# Nanobody mutations at the surface of an OsmC family protein

The starting design was a 121-residue nanobody that sat against a mostly helical surface of an OsmC family protein, using all three CDR loops and part of its framework. The structures and binding effects described here, however plausible, were computed rather than measured.

Target sequence: MITVTGTRENYIAEMTADRGTLNATHCDIPVEQGGDNAYMRPGETLLSALGACMNITARKYLNRDGLDYESVTVKAEMARENGVTKIRTKLEIHGALSQADKDRIIAEVASCPVCEILSGPIELGKLD

Starting nanobody: QVQLQESGGGLVQAGGSLRLSCAASGTTFFILNMGWYRQAPGKEREFVAAIMRNGGTLYADSVKGRFTISRDNAKNTVYLQMNSLKPEDTAVYYCAVQGVLLPEFWIQLYWGQGTQVTVSS

In silico complex, binder last:
Amino acid sequence: MITVTGTRENYIAEMTADRGTLNATHCDIPVEQGGDNAYMRPGETLLSALGACMNITARKYLNRDGLDYESVTVKAEMARENGVTKIRTKLEIHGALSQADKDRIIAEVASCPVCEILSGPIELGKLD
Amino acid sequence: QVQLQESGGGLVQAGGSLRLSCAASGTTFFILNMGWYRQAPGKEREFVAAIMRNGGTLYADSVKGRFTISRDNAKNTVYLQMNSLKPEDTAVYYCAVQGVLLPEFWIQLYWGQGTQVTVSS
């Protein structure tokens, strides 16, 4: 379970996971909208969840195949075009591995868990 | 745990055909990608083919046009139709499956025990 808490003092939202971890993260809004501009926006956090899922999935596949890499970078952006929300990603694999191996891993990551959730039907309900 | 059962290997003459299958059973949230790797004696394991949940397919260049991967999502089973087999295709073929379990919501990697394919000239 994720818990997100804010107070009347500002627009900072503190996000914690029910895993006994101290790894809290935060959201905020721009100063122009009354926030402190101290953290990512809610929409950037959504893109970060997708990017993190793709990044970790790619590294699991690279390690599965014994491919020698240095790092993985995922960029993600959201745009509104003709009434449709579009999310675009770019996954880059850095290292001495062949381009053919990079291309295969990139293609496999297109089916990452968060990718499948975002492209499928979602039912929003209330917790009791 | 997901368990993988491979079948369909064997001995065949060059130019012949074989069909491998791999059935996934056990508890998972859902299965994402299914595929095949192979390992010849004294060589590293290499990618052969993969099929994604949405039906997209990937092939190693050495098998394009000769091998066809397919899946039956209702049975959690992947198939590899191998045509125009060459002695160079001789290897142990491994089923590879990526699944997602709750509540962790992470990819789990599963491997079959392997099935021998031998192509004689």

Numbering runs sequentially along each chain and follows no antibody scheme. Target residues are identified as such, and all others belong to the nanobody.

In CDR3, Ile107 lay against the target's Thr57, Lys60, Tyr61 and Pro113, while Leu109 rested on target Tyr61 and Arg64. Framework Tyr37 hydrogen-bonded to target Arg64 and Asp65. Along a second stretch of the target, Phe47 met its Arg104, Leu58 its Ala107, and Leu32 its Pro113 and Glu116, while Asn33 hydrogen-bonded to the backbone of its Glu108.

## Contacts across the three loops

Arg53Leu with Ile107Met was compared with the starting design, the first running best, and the predicted advantage went to the running best by a wide margin. Arg53 in CDR2 had only grazed target Ser111 and Glu116, whereas Ile107 had been well embedded in the interface. The variant could not be placed reliably on the target, so its contacts offered no explanation.

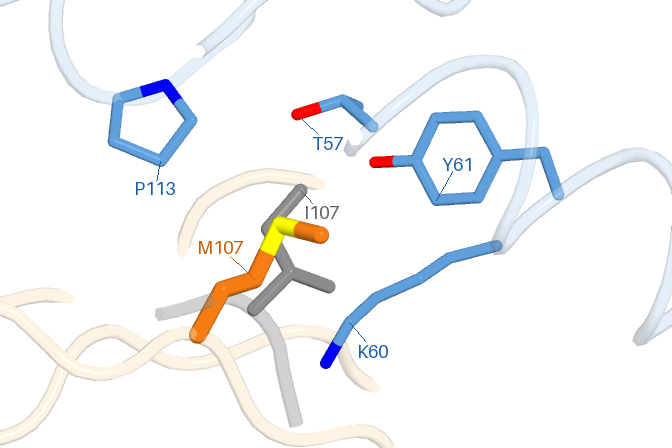
Ile107Met beside target Thr57, Lys60, Tyr61 and Pro113, with the old side chain in gray, the new one in orange and target residues in blue. Dashes in these pictures mark polar contacts in a single prediction; the text follows the consensus of the predictions, so the two can differ.

Relative to the running best, the design with Asn33Tyr and Gln98Asp was predicted to bind far worse. Asn33 in CDR1 had bonded to the backbone of target Glu108, and Gln98 in CDR3 had leaned on target Tyr61. No dependable binding arrangement emerged. A bulky ring may not have fitted in place of the small amide, or the new acid may have been unwelcome near target Glu108.

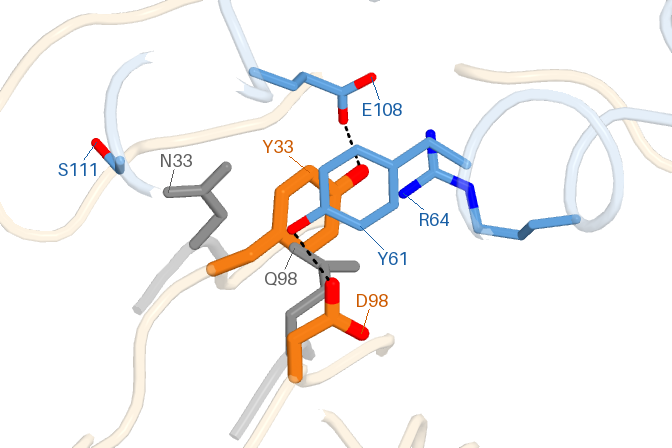
Asn33Tyr and Gln98Asp with target Tyr61, Arg64, Glu108 and Ser111.

The Leu32Tyr and Val100Ala variant was expected to bind much less avidly than the running best. Leu32 in CDR1 and Val100 in CDR3 had both touched target Pro113, whose ring suits nonpolar neighbors. Enlarging one while trimming the other may have spoiled that fit, although the variant's position was too uncertain to tell.

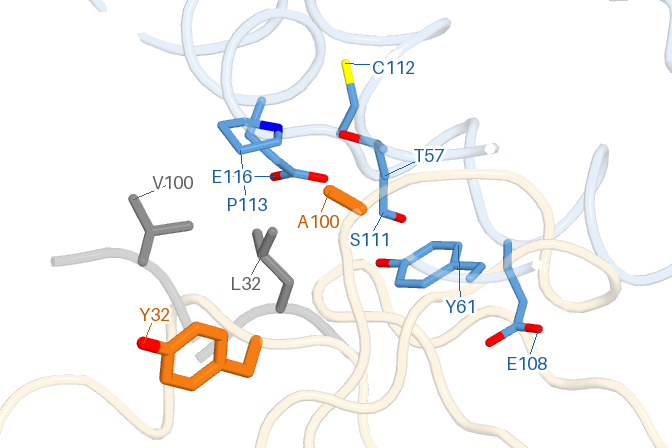
Leu32Tyr and Val100Ala, laid onto the earlier design's pose, near target Tyr61, Ser111, Pro113 and Glu116.

## CDR2 and the helix around target Ala107

With Met52Leu applied, predicted binding was enhanced. Methionine had only brushed target Ala107, Glu108 and Ser111, whereas leucine settled against that glutamate, and neighboring Arg53 gained contact with target Glu116. The branched, less flexible side chain plausibly seated CDR2 more snugly. This design became the running best.

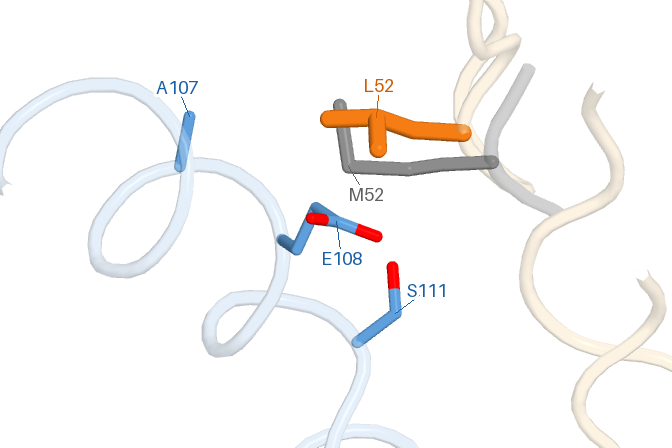
Met52Leu with target Ala107, Glu108 and Ser111.

When Leu58Trp was assessed, the modelled binder fell far short of the running best. Leucine had touched target Ala107, and tryptophan spread onto target Asp103 and Arg104 as well. Several contacts appeared elsewhere, including a hydrogen bond from Gln98 to target Tyr61, but Asn33 lost a bond to target Ser111 and Ile107 no longer packed against target Lys60. The large ring may have won its extra surface by shifting the rest of the nanobody.

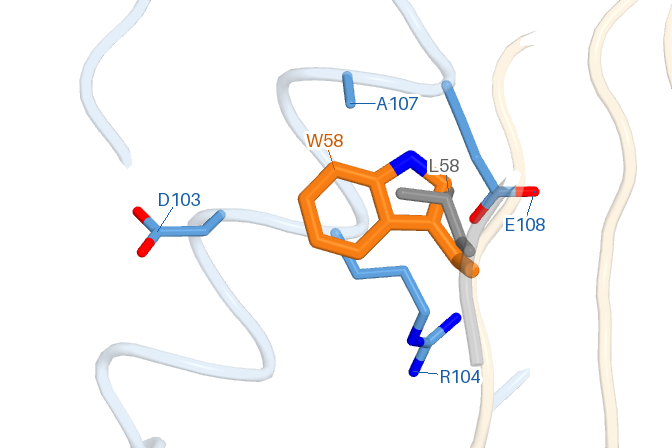
Leu58Trp with target Asp103, Arg104, Ala107 and Glu108.

Leu58Trp plus Leu109Tyr was set against the running best, and the computed advantage lay with the running best. Trp58 covered the same residues as before, and Leu52 gained contact with target Ala107. In CDR3, Tyr109 kept leucine's contacts with target Tyr61 and Arg64 and added a hydrogen bond to the backbone of target Lys60. The loss was smaller than with Leu58Trp alone, suggesting that the tyrosine helped.

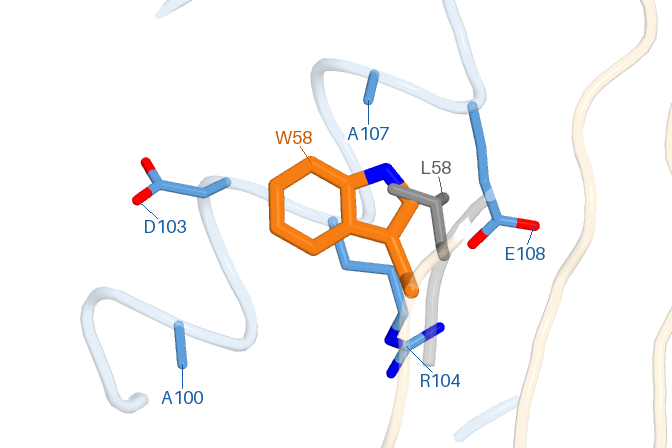
Leu58Trp with target Ala100, Asp103, Arg104, Ala107 and Glu108.

## CDR3 and the helix around target Tyr61

Relative to the running best, the combination of Phe105Trp, Trp106Leu and Leu109Tyr was predicted to bind better. Position 105 kept target Ile117 but let go of target Pro113. Position 106 gave up target Ile56 and Lys60, merely skimming target Pro113. Tyr109 now lay on target Lys60 and Arg64, whose long side chains can support an aromatic ring. Elsewhere, Phe30 reached target Glu116 and Leu52 reached target Ala107. The previous design pointed to tyrosine as a contributor, but the individual shares here were unresolved. All three mutations were carried forward.

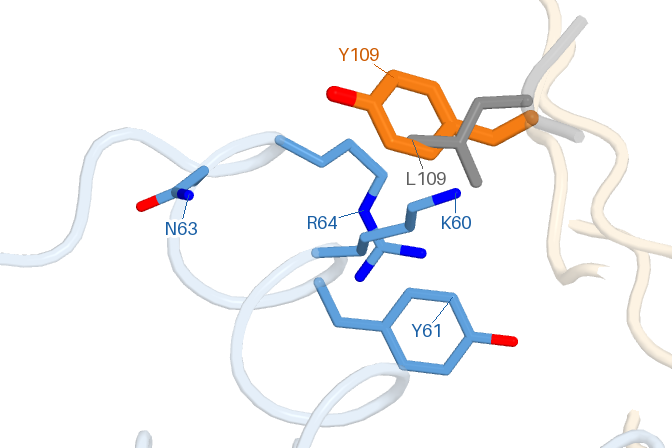
Leu109Tyr with target Lys60, Tyr61, Asn63 and Arg64.

The Ile107Met and Tyr109Asp variant was expected to bind far less avidly than the running best. Met107 retained most of isoleucine's contacts, though not target Thr57. Asp109 left target Lys60 and hardly reached target Tyr61 and Arg64. New hydrogen bonds formed elsewhere, while Leu52 slipped off target Ala107. An acid might seem suited to this basic patch, but aspartate was probably too short to replace the ring's packing.

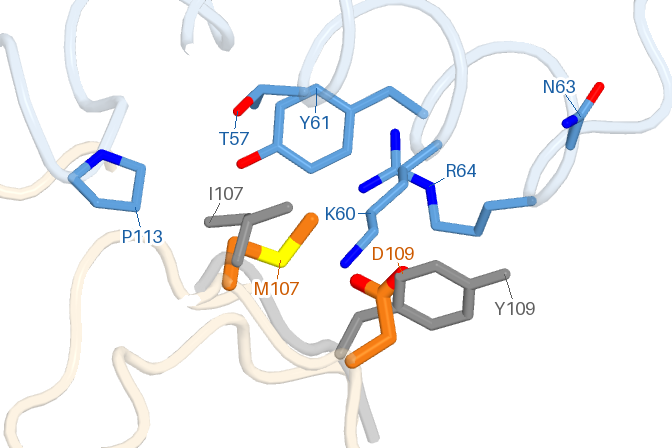
Ile107Met and Tyr109Asp with target Thr57, Lys60, Tyr61, Arg64 and Pro113.

With Gln98Ser and Ile107Met applied, modelled binding was enhanced. Gln98 had simply rested against target Tyr61, and serine added a hydrogen bond to it. Asn33 also gained bonds to target Tyr61 and Ser111. Met107 kept all of isoleucine's partners, including the bond from its backbone to target Lys60. The smaller serine may have made room for a polar network, although neither mutation was tested alone. Both entered the running best.

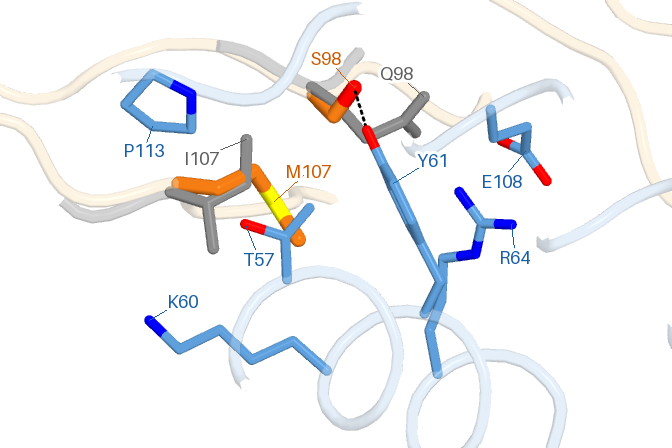
Gln98Ser and Ile107Met with target Thr57, Lys60, Tyr61, Glu108 and Pro113.

On assessment of Tyr109Phe, the binder was predicted to underperform the running best. Phenylalanine still lay on target Lys60 and Arg64 and also touched target Tyr61, but Tyr37 lost a hydrogen bond to target Arg104. Only a hydroxyl had been removed, so that group appeared useful, though the local contacts did not show why.

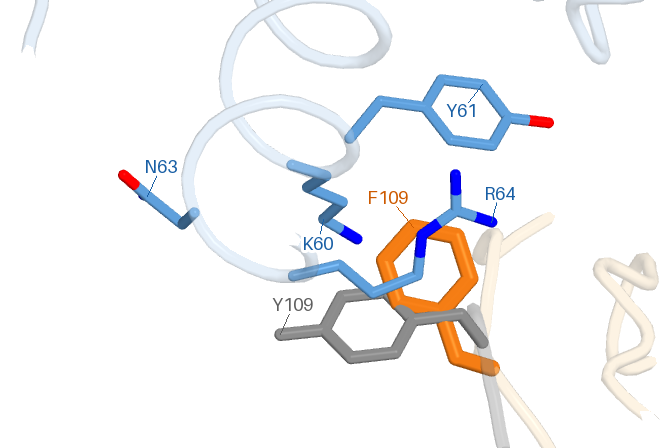
Tyr109Phe with target Lys60, Tyr61, Asn63 and Arg64.

For Leu52Trp with Met107Thr versus the running best, the predicted advantage was heavily with the running best. Leu52 had fitted against target Ala107 and Glu108, and Met107 had spanned target Thr57, Lys60, Tyr61 and Pro113. The variant had no trustworthy placement. Crowding at 52 and lost nonpolar surface at 107 were both possible causes.

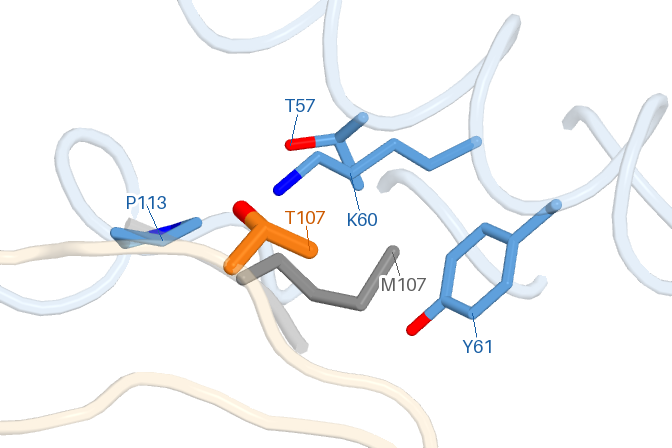
Met107Thr, laid onto the earlier design's pose, with target Thr57, Lys60, Tyr61 and Pro113.

Relative to the running best, the design carrying Phe30Leu, Ser98Trp and Tyr109His was computed to bind much worse. The mutations replaced a CDR1 ring on target Glu116, the serine bonded to target Tyr61, and the tyrosine on target Lys60 and Arg64. Tryptophan may have overfilled the serine's space, but with the complex unresolved no single cause could be assigned.

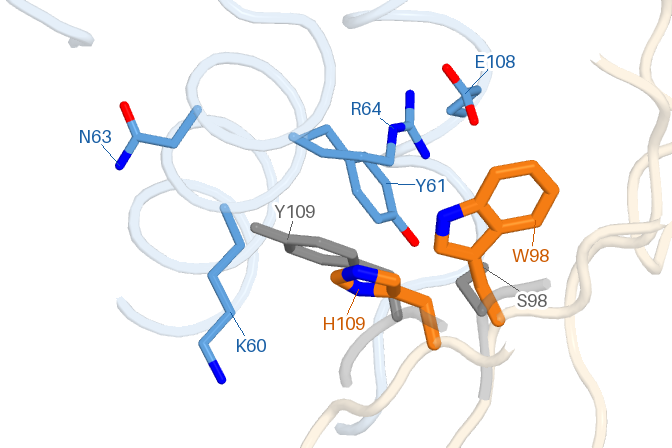
Ser98Trp and Tyr109His with target Lys60, Tyr61, Arg64 and Glu108.

## Position 58 and the surrounding loops

The Leu58Phe and Ser98Leu variant was predicted to bind much less avidly than the running best. Leu58 had lain against target Arg104 and Ala107, and Ser98 had made a hydrogen bond to target Tyr61 that a leucine side chain cannot form. Either the added bulk or the missing hydroxyl could have mattered, but how this variant sat remained uncertain.

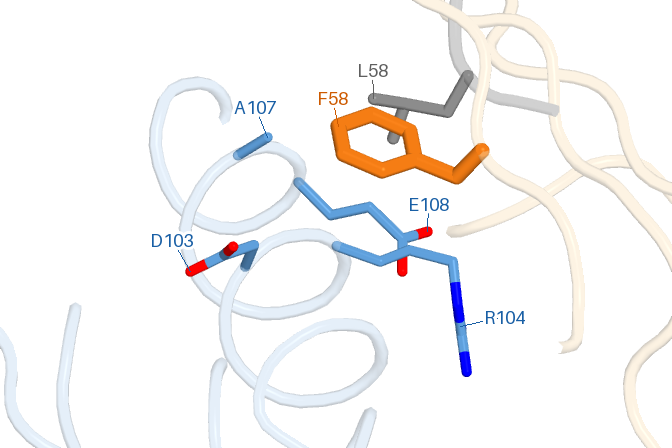
Leu58Phe with target Asp103, Arg104, Ala107 and Glu108.

With Asn33Asp, Leu58Tyr and Tyr109Trp applied, expected binding was sharply reduced. Asn33 had bonded to target Tyr61, Ser111 and the Glu108 backbone. Aspartate lost those bonds and put a negative charge near that glutamate. Tyr58 kept leucine's partners, and Trp109 added target Tyr61 to those of tyrosine. Meanwhile, Tyr37 lost its bond to target Arg104, and Arg53 left target Ser111 and Glu116. Charge repulsion was a likely contributor, though it was not separated from the effects of the larger rings.

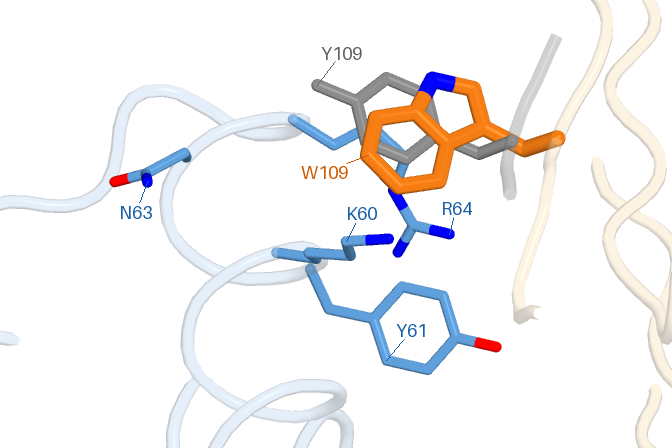
Tyr109Trp with target Lys60, Tyr61, Asn63 and Arg64.

When Leu52Ile, Leu58Val and Leu106Glu were assessed together, the modelled binder greatly underperformed the running best. Ile52 kept target Glu108 and Val58 kept target Arg104, but both lost target Ala107. Position 106, already peripheral, made no lasting contact as glutamate, and Arg53 came off target Ser111. Side chains that branch nearer the backbone may have lacked the shape to cover the small alanine.

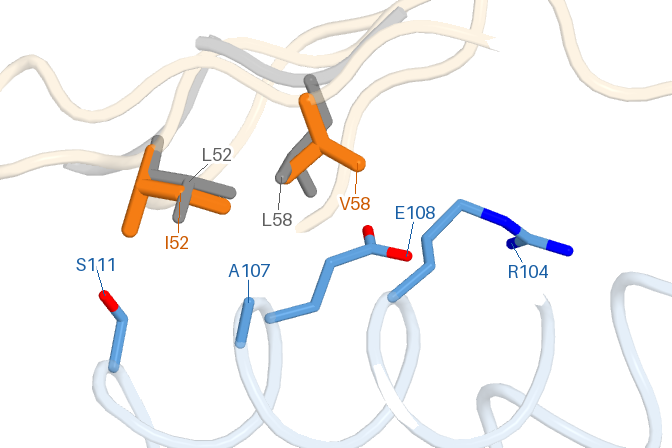
Leu52Ile and Leu58Val with target Arg104, Ala107, Glu108 and Ser111.

Leu32His with Leu58Val was weighed against the running best, and the predicted advantage stayed with the running best. His32 preserved leucine's contacts with target Ser111 and Glu116 and added a hydrogen bond to that serine's backbone. Val58 again missed target Ala107, a loss that may have outweighed the new bond, although histidine could have carried its own cost.

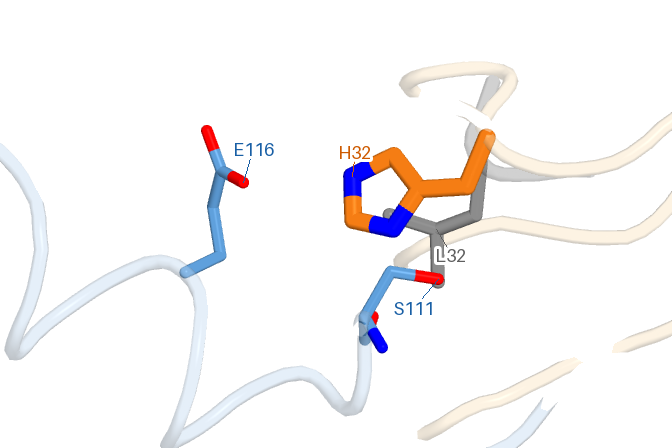
Leu32His with target Ser111 and Glu116.

## The whole interface

The best design overall carried Met52Leu, Gln98Ser, Phe105Trp, Trp106Leu, Ile107Met and Leu109Tyr. It was predicted to bind far better than the starting design, with moderate confidence in the modelled interface.

Final nanobody: QVQLQESGGGLVQAGGSLRLSCAASGTTFFILNMGWYRQAPGKEREFVAAILRNGGTLYADSVKGRFTISRDNAKNTVYLQMNSLKPEDTAVYYCAVSGVLLPEWLMQYYWGQGTQVTVSS

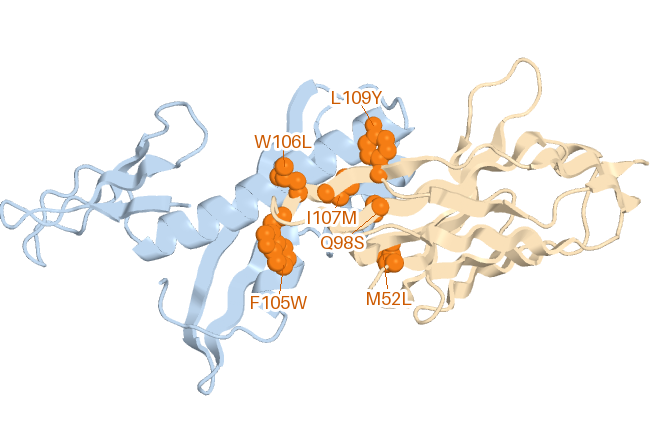
The final complex, with the target in pale blue, the nanobody in pale orange and side chains that differ from the start as orange spheres.

The predictions favored small, neutral hydrogen-bonding residues at 33 and 98, where asparagine and serine engaged target Tyr61 and the asparagine also reached target Glu108 and Ser111. Around them, the preferred residues were leucines at 52 and 58 over target Ala107, a sizeable nonpolar side chain such as methionine or isoleucine at 107, and tyrosine at 109 along target Lys60 and Arg64. Framework Tyr37, Phe47 and Trp111 engaged the target's arginines, but were never varied.

Designs fared worse in the predictions when they carried aromatic rings at 52 or 58, valine at 58, bulky or acidic residues at 33 or 98, or short polar residues at 107 or 109, although most of that evidence came from combined mutations. Extra contacts did not guarantee a gain. The predictions favored side chains that fitted the local space while preserving the hydrogen bonds around target Tyr61 and Ser111.